Mutations in a nanobody designed against a bacterial DUF1810 protein

The target was a bacterial DUF1810 domain-containing protein: MTDPYNLHRFVEAQDAGDTYATALEELRAGRKRSHWMWFVFPQIAGLGSSLMARTYAISSAAEADAYLRHPVLGPRLLEAAAAVAVLPAPSAADVLGAVDAVKLRSSMTLFARAAPHQPVFQRVLDRFYDGVPDEETDRRL

The starting nanobody, numbered sequentially along its chain, was: DVQLQASGGGSVQAGGSLRLSCVASQNLDLFARLGWYRQVPGSQRERVALILLGKANYAGSVEGRFTISRDNAKNSIYLQMNNLKPEDSAVYYCRALTRNSYWGQGTQVTVSS

This is the structural model for those sequences.
């Protein structure tokens, strides 16, 4: 099976130590407690400079589309975004902390652009960001 | 240009131990993930162990028996394999990950009954 974007790097990171299951549990509890943001809510390349940010960056809209069509990653992203969209917290920062709340906005902007027919990404933006997308993400698409 | 050289394979009886080594041509801190994989002829490579965010993670079949570690001063990754079973017989590969994967040459491990 061809994987031109090496999307398998996300599957391995999410499965290592049950990271995806832990991330979903923490989201549903309304409080992120461990390190998974790069793997679960990836963002467009160029926004972060760390080794992790570069390793798990999405290179393009085409990679974002391939991510959403991936039989493991696509459903997981939709599930995680849906869990965020219904949280009763007053802000994304209350759930994720200030830095990761910025990353969530960037990620939801990316995937809202890649899959405009999927309402959940815009729903997260509406819920926590007054519907305002991340301009830095749009500039890089 | 990243090169990985794996070594330490060999033949042992069931219940024995081996230590695999993998030397990288560059500093290990340049890689987001380091790991060991194995392949039996006719099968896909499978994950054995990896280090991600400073934590070791193992395939269920080797947990408790295998230990992955690293030595940054020597640019080296290790796999300590204890209580070896015939099912552990395979070619073992080390791997370092950025956006791209870098693989070592394989080293054969053979465990006899």
């Amino acid at each position: 099976m061809t994987d031109p974007y090496n999307l398998h790097r996300f599957v391995e990171a999410q499965d290592a130590g049950d990271t995806y299951a832990t991330a979903l549990e923490e989201l549903r509890a309304g409080r992120k407690r461990s390190h998974w943001m790069w793997f679960v809510f990836p963002q467009i390349a160029g926004l972060g400079s760390s080794l992790m940010a570069r390793t798990y960056a999405i290179s393009s809209a085409a990679e974002a589309d391939a991510y959403l069509r991936h039989p493991v990653l696509g459903p997981r992203l939709l599930e995680a975004a849906a869990a965020v969209a219904v949280l009763p917290a007053p802000s994304a920062a209350d759930v994720l902390g200030a830095v990761d709340a910025v990353k969530l906005r960037s990620s939801m902007t990316l995937f809202a652009r890649a899959a405009p027919h999927q309402p959940v990404f815009q729903r997260v933006l509406d819920r926590f960001y007054d519907g305002v997308p991340d301009e830095e993400t749009d500039r890089r698409l | 240009d990243v090169q990985l050289q794996a070594s330490g394979g060999g033949s042992v009886q069931a219940g024995g131990s081996l230590r695999l080594s993998c030397v990288a041509s560059q500093n290990l801190d340049l890689f987001a993930r380091l790991g060991w994989y194995r392949q039996v002829p006719g099968s896909q490579r499978e994950r054995v162990a990896l280090i991600l965010l400073g934590k070791a993670n193992y395939a269920g079949s080797v947990e408790g028996r295998f230990t992955i570690s690293r030595d940054n001063a020597k640019n080296s990754i290790y796999l300590q394999m204890n209580n070896l079973k015939p099912e552990d017989s395979a070619v073992y590969y080390c791997r370092a990950l950025t956006r791209n994967s870098y693989w070592g040459q394989g080293t054969q491990v053979t465990v006899s009954s």

All structures and outcomes here were computed, and none has been tested experimentally.

1. The first mutant put arginine in place of the nanobody's Asn57 and glycine in place of Ser101. Asn57, in CDR2, had rested on target Ala16 and hydrogen-bonded to the Gly17 backbone, while Ser101 grazed target Asn6. Relative to the starting design, the initial reference, predicted binding was reduced. No reliable pose emerged. Arginine may be too long for that backbone bond, though glycine could also have loosened CDR3.

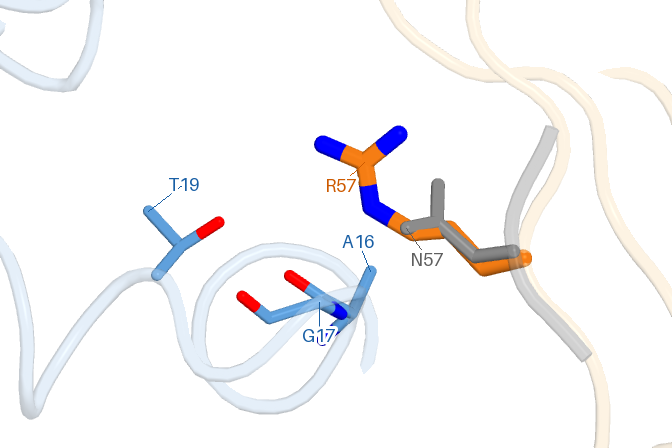
Arginine in place of Asn57 near target Ala16, Gly17 and Thr19, with the old side chain gray, the new one orange and target residues blue. In every panel, a dashed line is a polar contact in that particular model; the discussion ignores those that don't recur across predictions.

2. Phenylalanine replaced nanobody Leu53, which packed against target His35, Trp38, Phe39 and Met52, and aspartate replaced Arg99. That CDR3 arginine lay on target Thr55, close to the like-charged Arg9, hydrogen-bonded to Asn6 and Ala57, and formed a salt bridge with Glu63. Predicted binding strength fell sharply, and the complex became uncertain. An acid would probably repel Glu63, but the phenylalanine may share the blame.

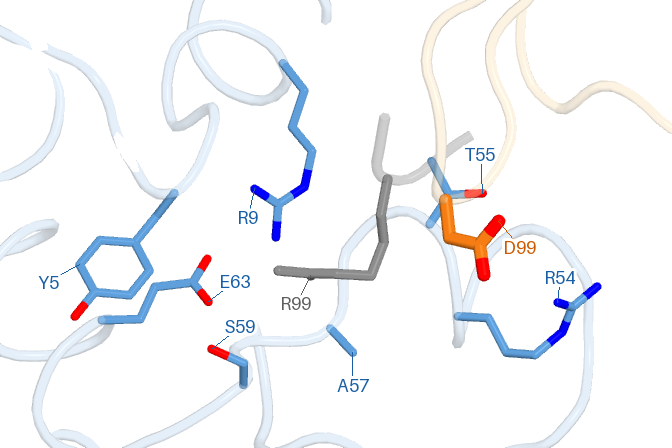
Aspartate in place of Arg99, with target Arg9, Thr55, Ala57 and Glu63.

3. Asparagine went in place of nanobody Phe31, a CDR1 residue that only brushed target Leu51. This appeared to impair modeled binding severely, leaving no dependable pose. So slight a contact does not explain the loss; perhaps the ring supported CDR1 itself.

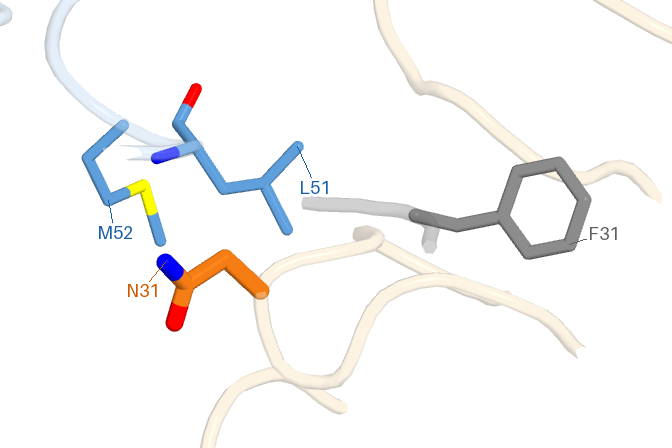
Asparagine in place of Phe31, overlaid on the reference pose near target Leu51 and Met52.

4. This mutant had valine in place of nanobody Arg95, which formed a salt bridge with target Glu12, and asparagine in place of Thr98, which lightly touched target Thr55. The pair improved predicted binding and became the reference. Val95 made no lasting contact, but the Asn98 backbone hydrogen-bonded to Thr55, and nanobody Leu97 settled on target Arg9 and Thr55. Nanobody Arg33 lost its bond to the Arg9 backbone, and Leu53 left target His35. A reseated CDR3 may have outweighed these losses, though neither mutation could be credited alone.

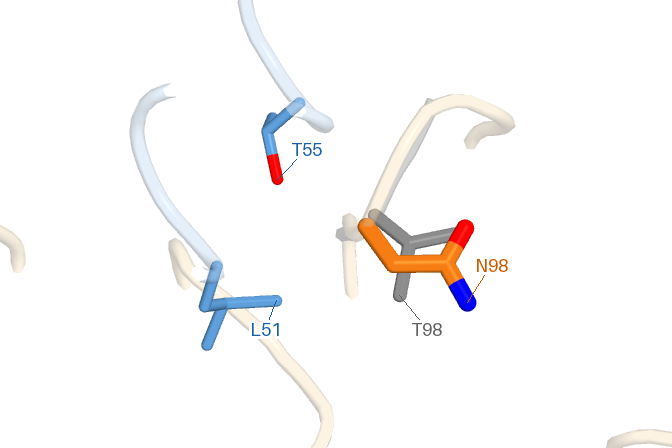
Asparagine in place of Thr98, beside target Leu51 and Thr55.

5. In CDR2, methionine replaced Leu52, which packed on target Ala13 and Phe39, and tryptophan replaced Leu53, which lay against target Trp38, Phe39 and Met52. Binding was computed to weaken. The methionine traded Ala13 for target Met52, and the tryptophan traded Phe39 for His35. Nanobody Leu97 and Asn98 both lost hold of target Thr55, suggesting that the bulkier pair shifted the binder.

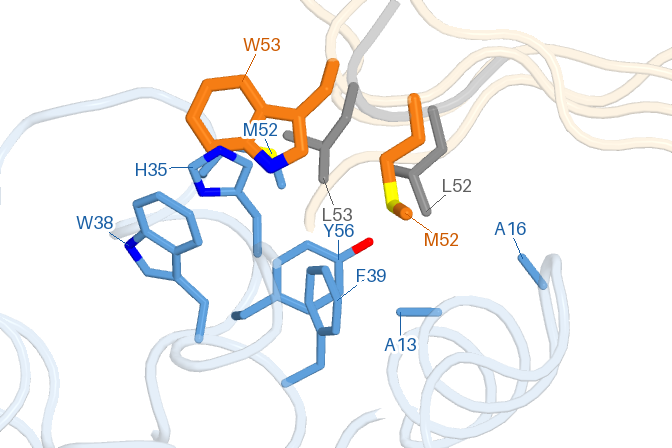
Methionine and tryptophan in place of Leu52 and Leu53, with target Ala13, His35, Trp38, Phe39 and Met52.

6. Phenylalanine alone went in place of nanobody Leu52, again the residue on target Ala13 and Phe39. Modeled binding appeared essentially unaffected, and the reference was kept. The ring retained both contacts and added target Met52 and Tyr56. Losses elsewhere may have canceled that gain: nanobody Ala32, Leu53 and Leu97 came away from target Leu51, Trp38 and Thr55, respectively.

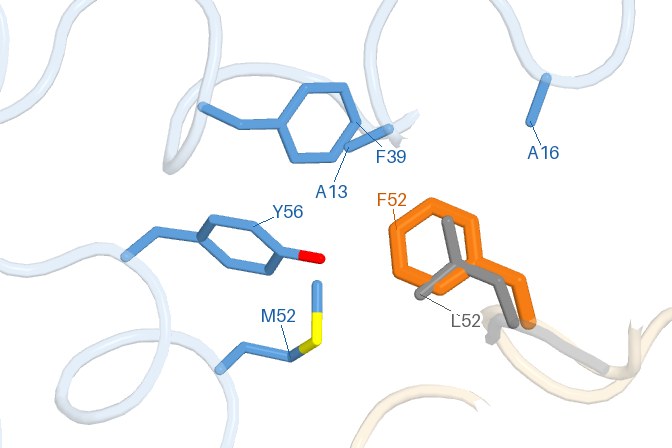
Phenylalanine in place of Leu52, among target Ala13, Phe39, Met52 and Tyr56.

7. Methionine replaced nanobody Arg33, a CDR1 residue that had begun with a salt bridge to target Glu12 but now simply packed against it. The mutation improved predicted binding and was carried forward. Met33 also packed on Glu12, although nanobody Ala32 lost target Leu51, and Leu97 and Asn98 lost Thr55. The contacts did not account for the gain. Possibly a neutral chain was easier to bury near target Arg9.

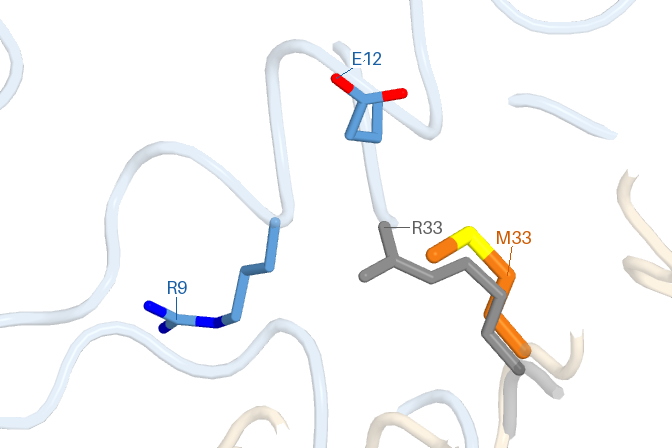
Methionine in place of Arg33, next to target Arg9 and Glu12.

8. Serine went in place of nanobody Arg99, the partner of target Asn6, Thr55, Ala57 and Glu63, and leucine in place of Asn100, which skimmed Asn6. Predicted strength dropped steeply, and no convincing complex formed. Serine has neither the reach nor the charge to pair with Glu63, a likely cause, although the leucine was not tested separately.

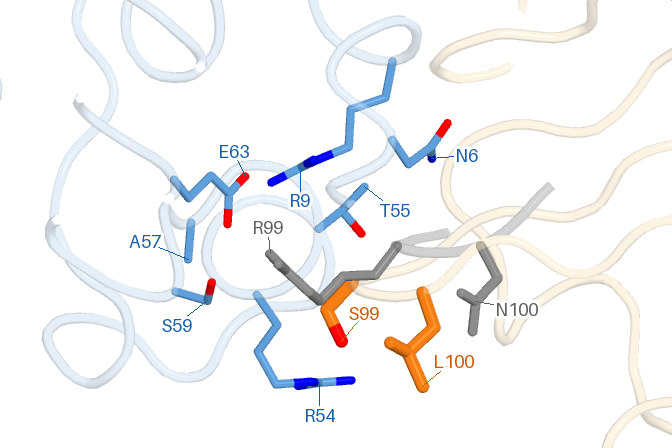
Serine and leucine in place of Arg99 and Asn100, with target Asn6, Thr55, Ala57 and Glu63.

9. Histidine replaced nanobody Asn98, which by then made only glancing contact with target Asn6, Arg9 and Thr55. Modeled binding appeared badly impaired, with no trustworthy pose. The old contacts offered little explanation, but a rigid ring might have disturbed the loop that presents nanobody Arg99.

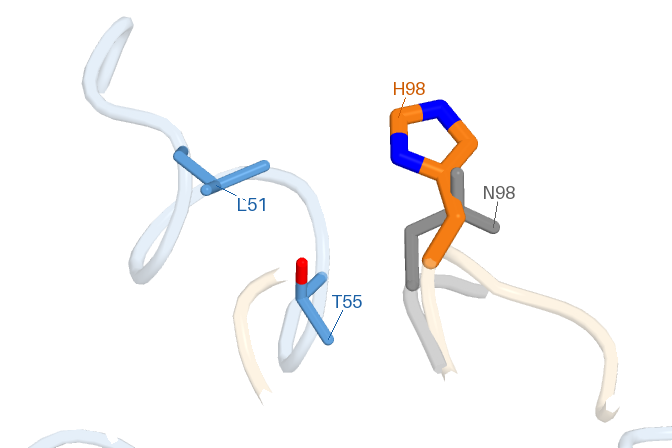
Histidine in place of Asn98, overlaid on the reference pose near target Leu51 and Thr55.

10. Valine replaced nanobody Asp29, which just reached target Leu51, and leucine replaced Asn57, which rested on target Ala16. Together they greatly reduced predicted binding, and the pose was unresolved. Leucine cannot offer side-chain hydrogen bonds to the target loop around Ala16, so a small polar residue may suit it better. The valine's share remained unknown.

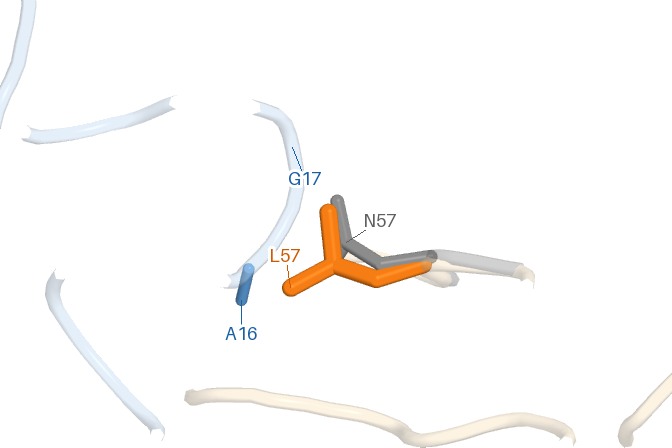
Leucine in place of Asn57, overlaid on the reference pose by target Ala16 and Gly17.

11. Arginine returned in place of nanobody Val95, which had no stable contact with the target. Computed binding strength grew, and this mutant became the reference. The salt bridge to target Glu12 came back, while nanobody Met33 lost its packing there and Ser101 lost a hydrogen bond to target Asn6. With Arg33 gone, a single positive partner for Glu12 may have been worth more than when two arginines crowded it.

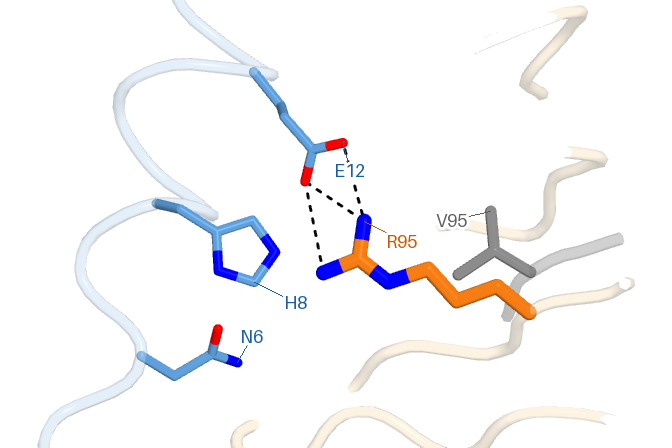
Arginine in place of Val95, with target Asn6, His8 and Glu12.

12. Arginine went in place of nanobody Asn98, which brushed target Arg9 and Thr55, and leucine in place of Ser101, which brushed target Asn6. The pair appeared to impair modeled binding. Arg98 packed on target Leu51, Leu101 stayed marginal, and nanobody Met33 and Leu97 regained Glu12 and Thr55. However, the backbone of nanobody Arg99 lost its hydrogen bond to Asn6, which may have mattered more than the added packing.

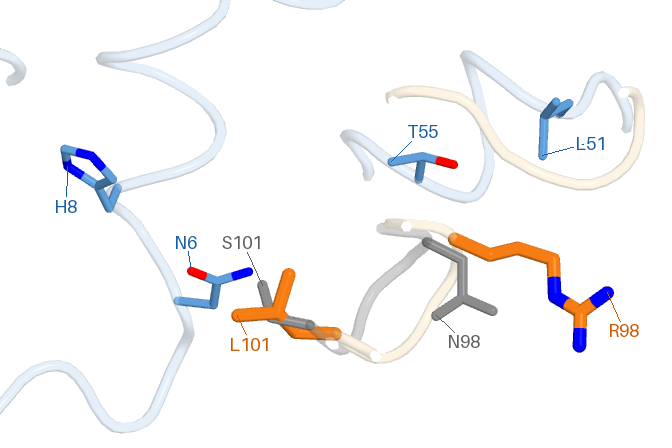
Arginine and leucine in place of Asn98 and Ser101, with target Asn6, Leu51 and Thr55.

13. Aspartate replaced nanobody Ala32, which sat on target Thr55, and leucine replaced Arg99, still engaged with target Asn6, Thr55, Ala57 and Glu63. Predicted binding was much reduced, and no credible pose remained. Either mutation could be responsible: leucine forfeits the salt bridge, and aspartate would press a charge into a snug, largely nonpolar contact.

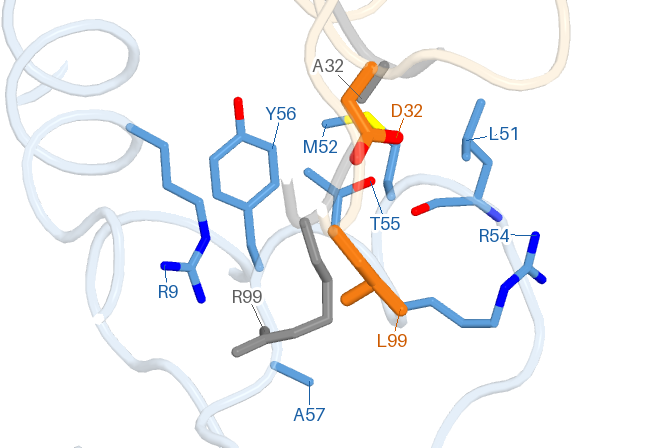
Aspartate and leucine in place of Ala32 and Arg99, overlaid on the reference pose near target Leu51, Thr55 and Ala57.

14. Phenylalanine again replaced nanobody Leu52, on target Ala13 and Phe39, now with lysine in place of Arg95, the partner of target Glu12. Predicted binding strengthened, making this the reference. Lys95 kept the salt bridge, Phe52 added target Met52 and Tyr56, and nanobody Met33 returned to Glu12, though Leu53 left target Trp38. The slimmer lysine may have made room for Met33. Phenylalanine had been neutral in an earlier background, so the gain could not be assigned to either mutation.

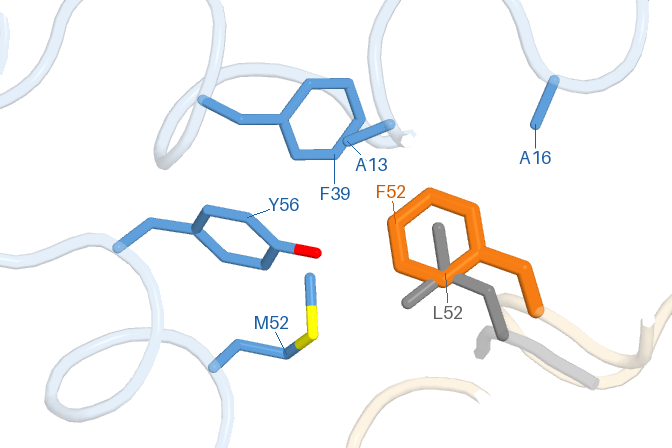
Phenylalanine in place of Leu52, against target Ala13, Phe39, Met52 and Tyr56.

15. Proline went in place of nanobody Phe52, which packed against target Ala13, Phe39, Met52 and Tyr56. Modeled binding appeared to suffer heavily. Pro52 merely grazed target Ala16, and nanobody Asn57 lost its bond to Gly17, although Arg99 regained target Thr55. Proline probably left the hydrophobic patch uncovered and may also have distorted CDR2.

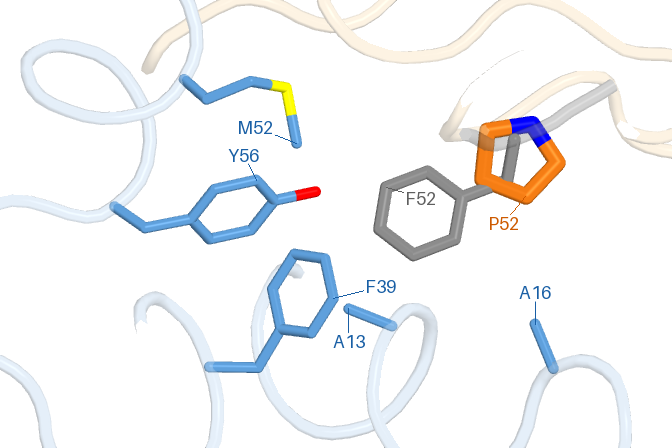
Proline in place of Phe52, with target Ala13, Ala16, Phe39, Met52 and Tyr56.

The best design was mutant 14, which differed from the start by Met33, Phe52, Lys95 and Asn98. It was predicted to bind far better, with a confidently modeled interface.

Its sequence was: DVQLQASGGGSVQAGGSLRLSCVASQNLDLFAMLGWYRQVPGSQRERVALIFLGKANYAGSVEGRFTISRDNAKNSIYLQMNNLKPEDSAVYYCKALNRNSYWGQGTQVTVSS

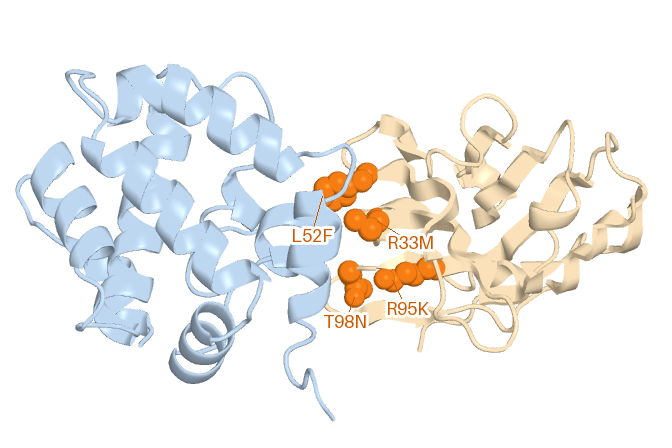
The final complex, with the target pale blue, the nanobody pale orange and side chains that differ from the start as orange spheres.

The predictions favored a binder that covered the target's hydrophobic patch and paired with its two acids, Glu12 and Glu63. The patch, formed by Ala13, Phe39, Met52 and Tyr56, suited phenylalanine or leucine at nanobody position 52, with Leu53 alongside. Glu12 was best served by one positive residue, lysine or arginine at 95, with neutral Met33 and a hydrogen bond from framework Tyr37. Arg99 reached Glu63 and tied CDR3 to target Asn6 and Ala57. Around these, a small Ala32 fitted target Thr55, Leu97 lay on target Arg9, and polar Asn57 met the Gly17 backbone.

The predictions disfavored proline at nanobody position 52, histidine at 98 and asparagine at 31, even though the last two positions hardly touched the target. Every mutant that replaced Arg99, Asn57 or Leu53 also did worse, but each carried a second mutation, so the case for keeping those residues was less direct.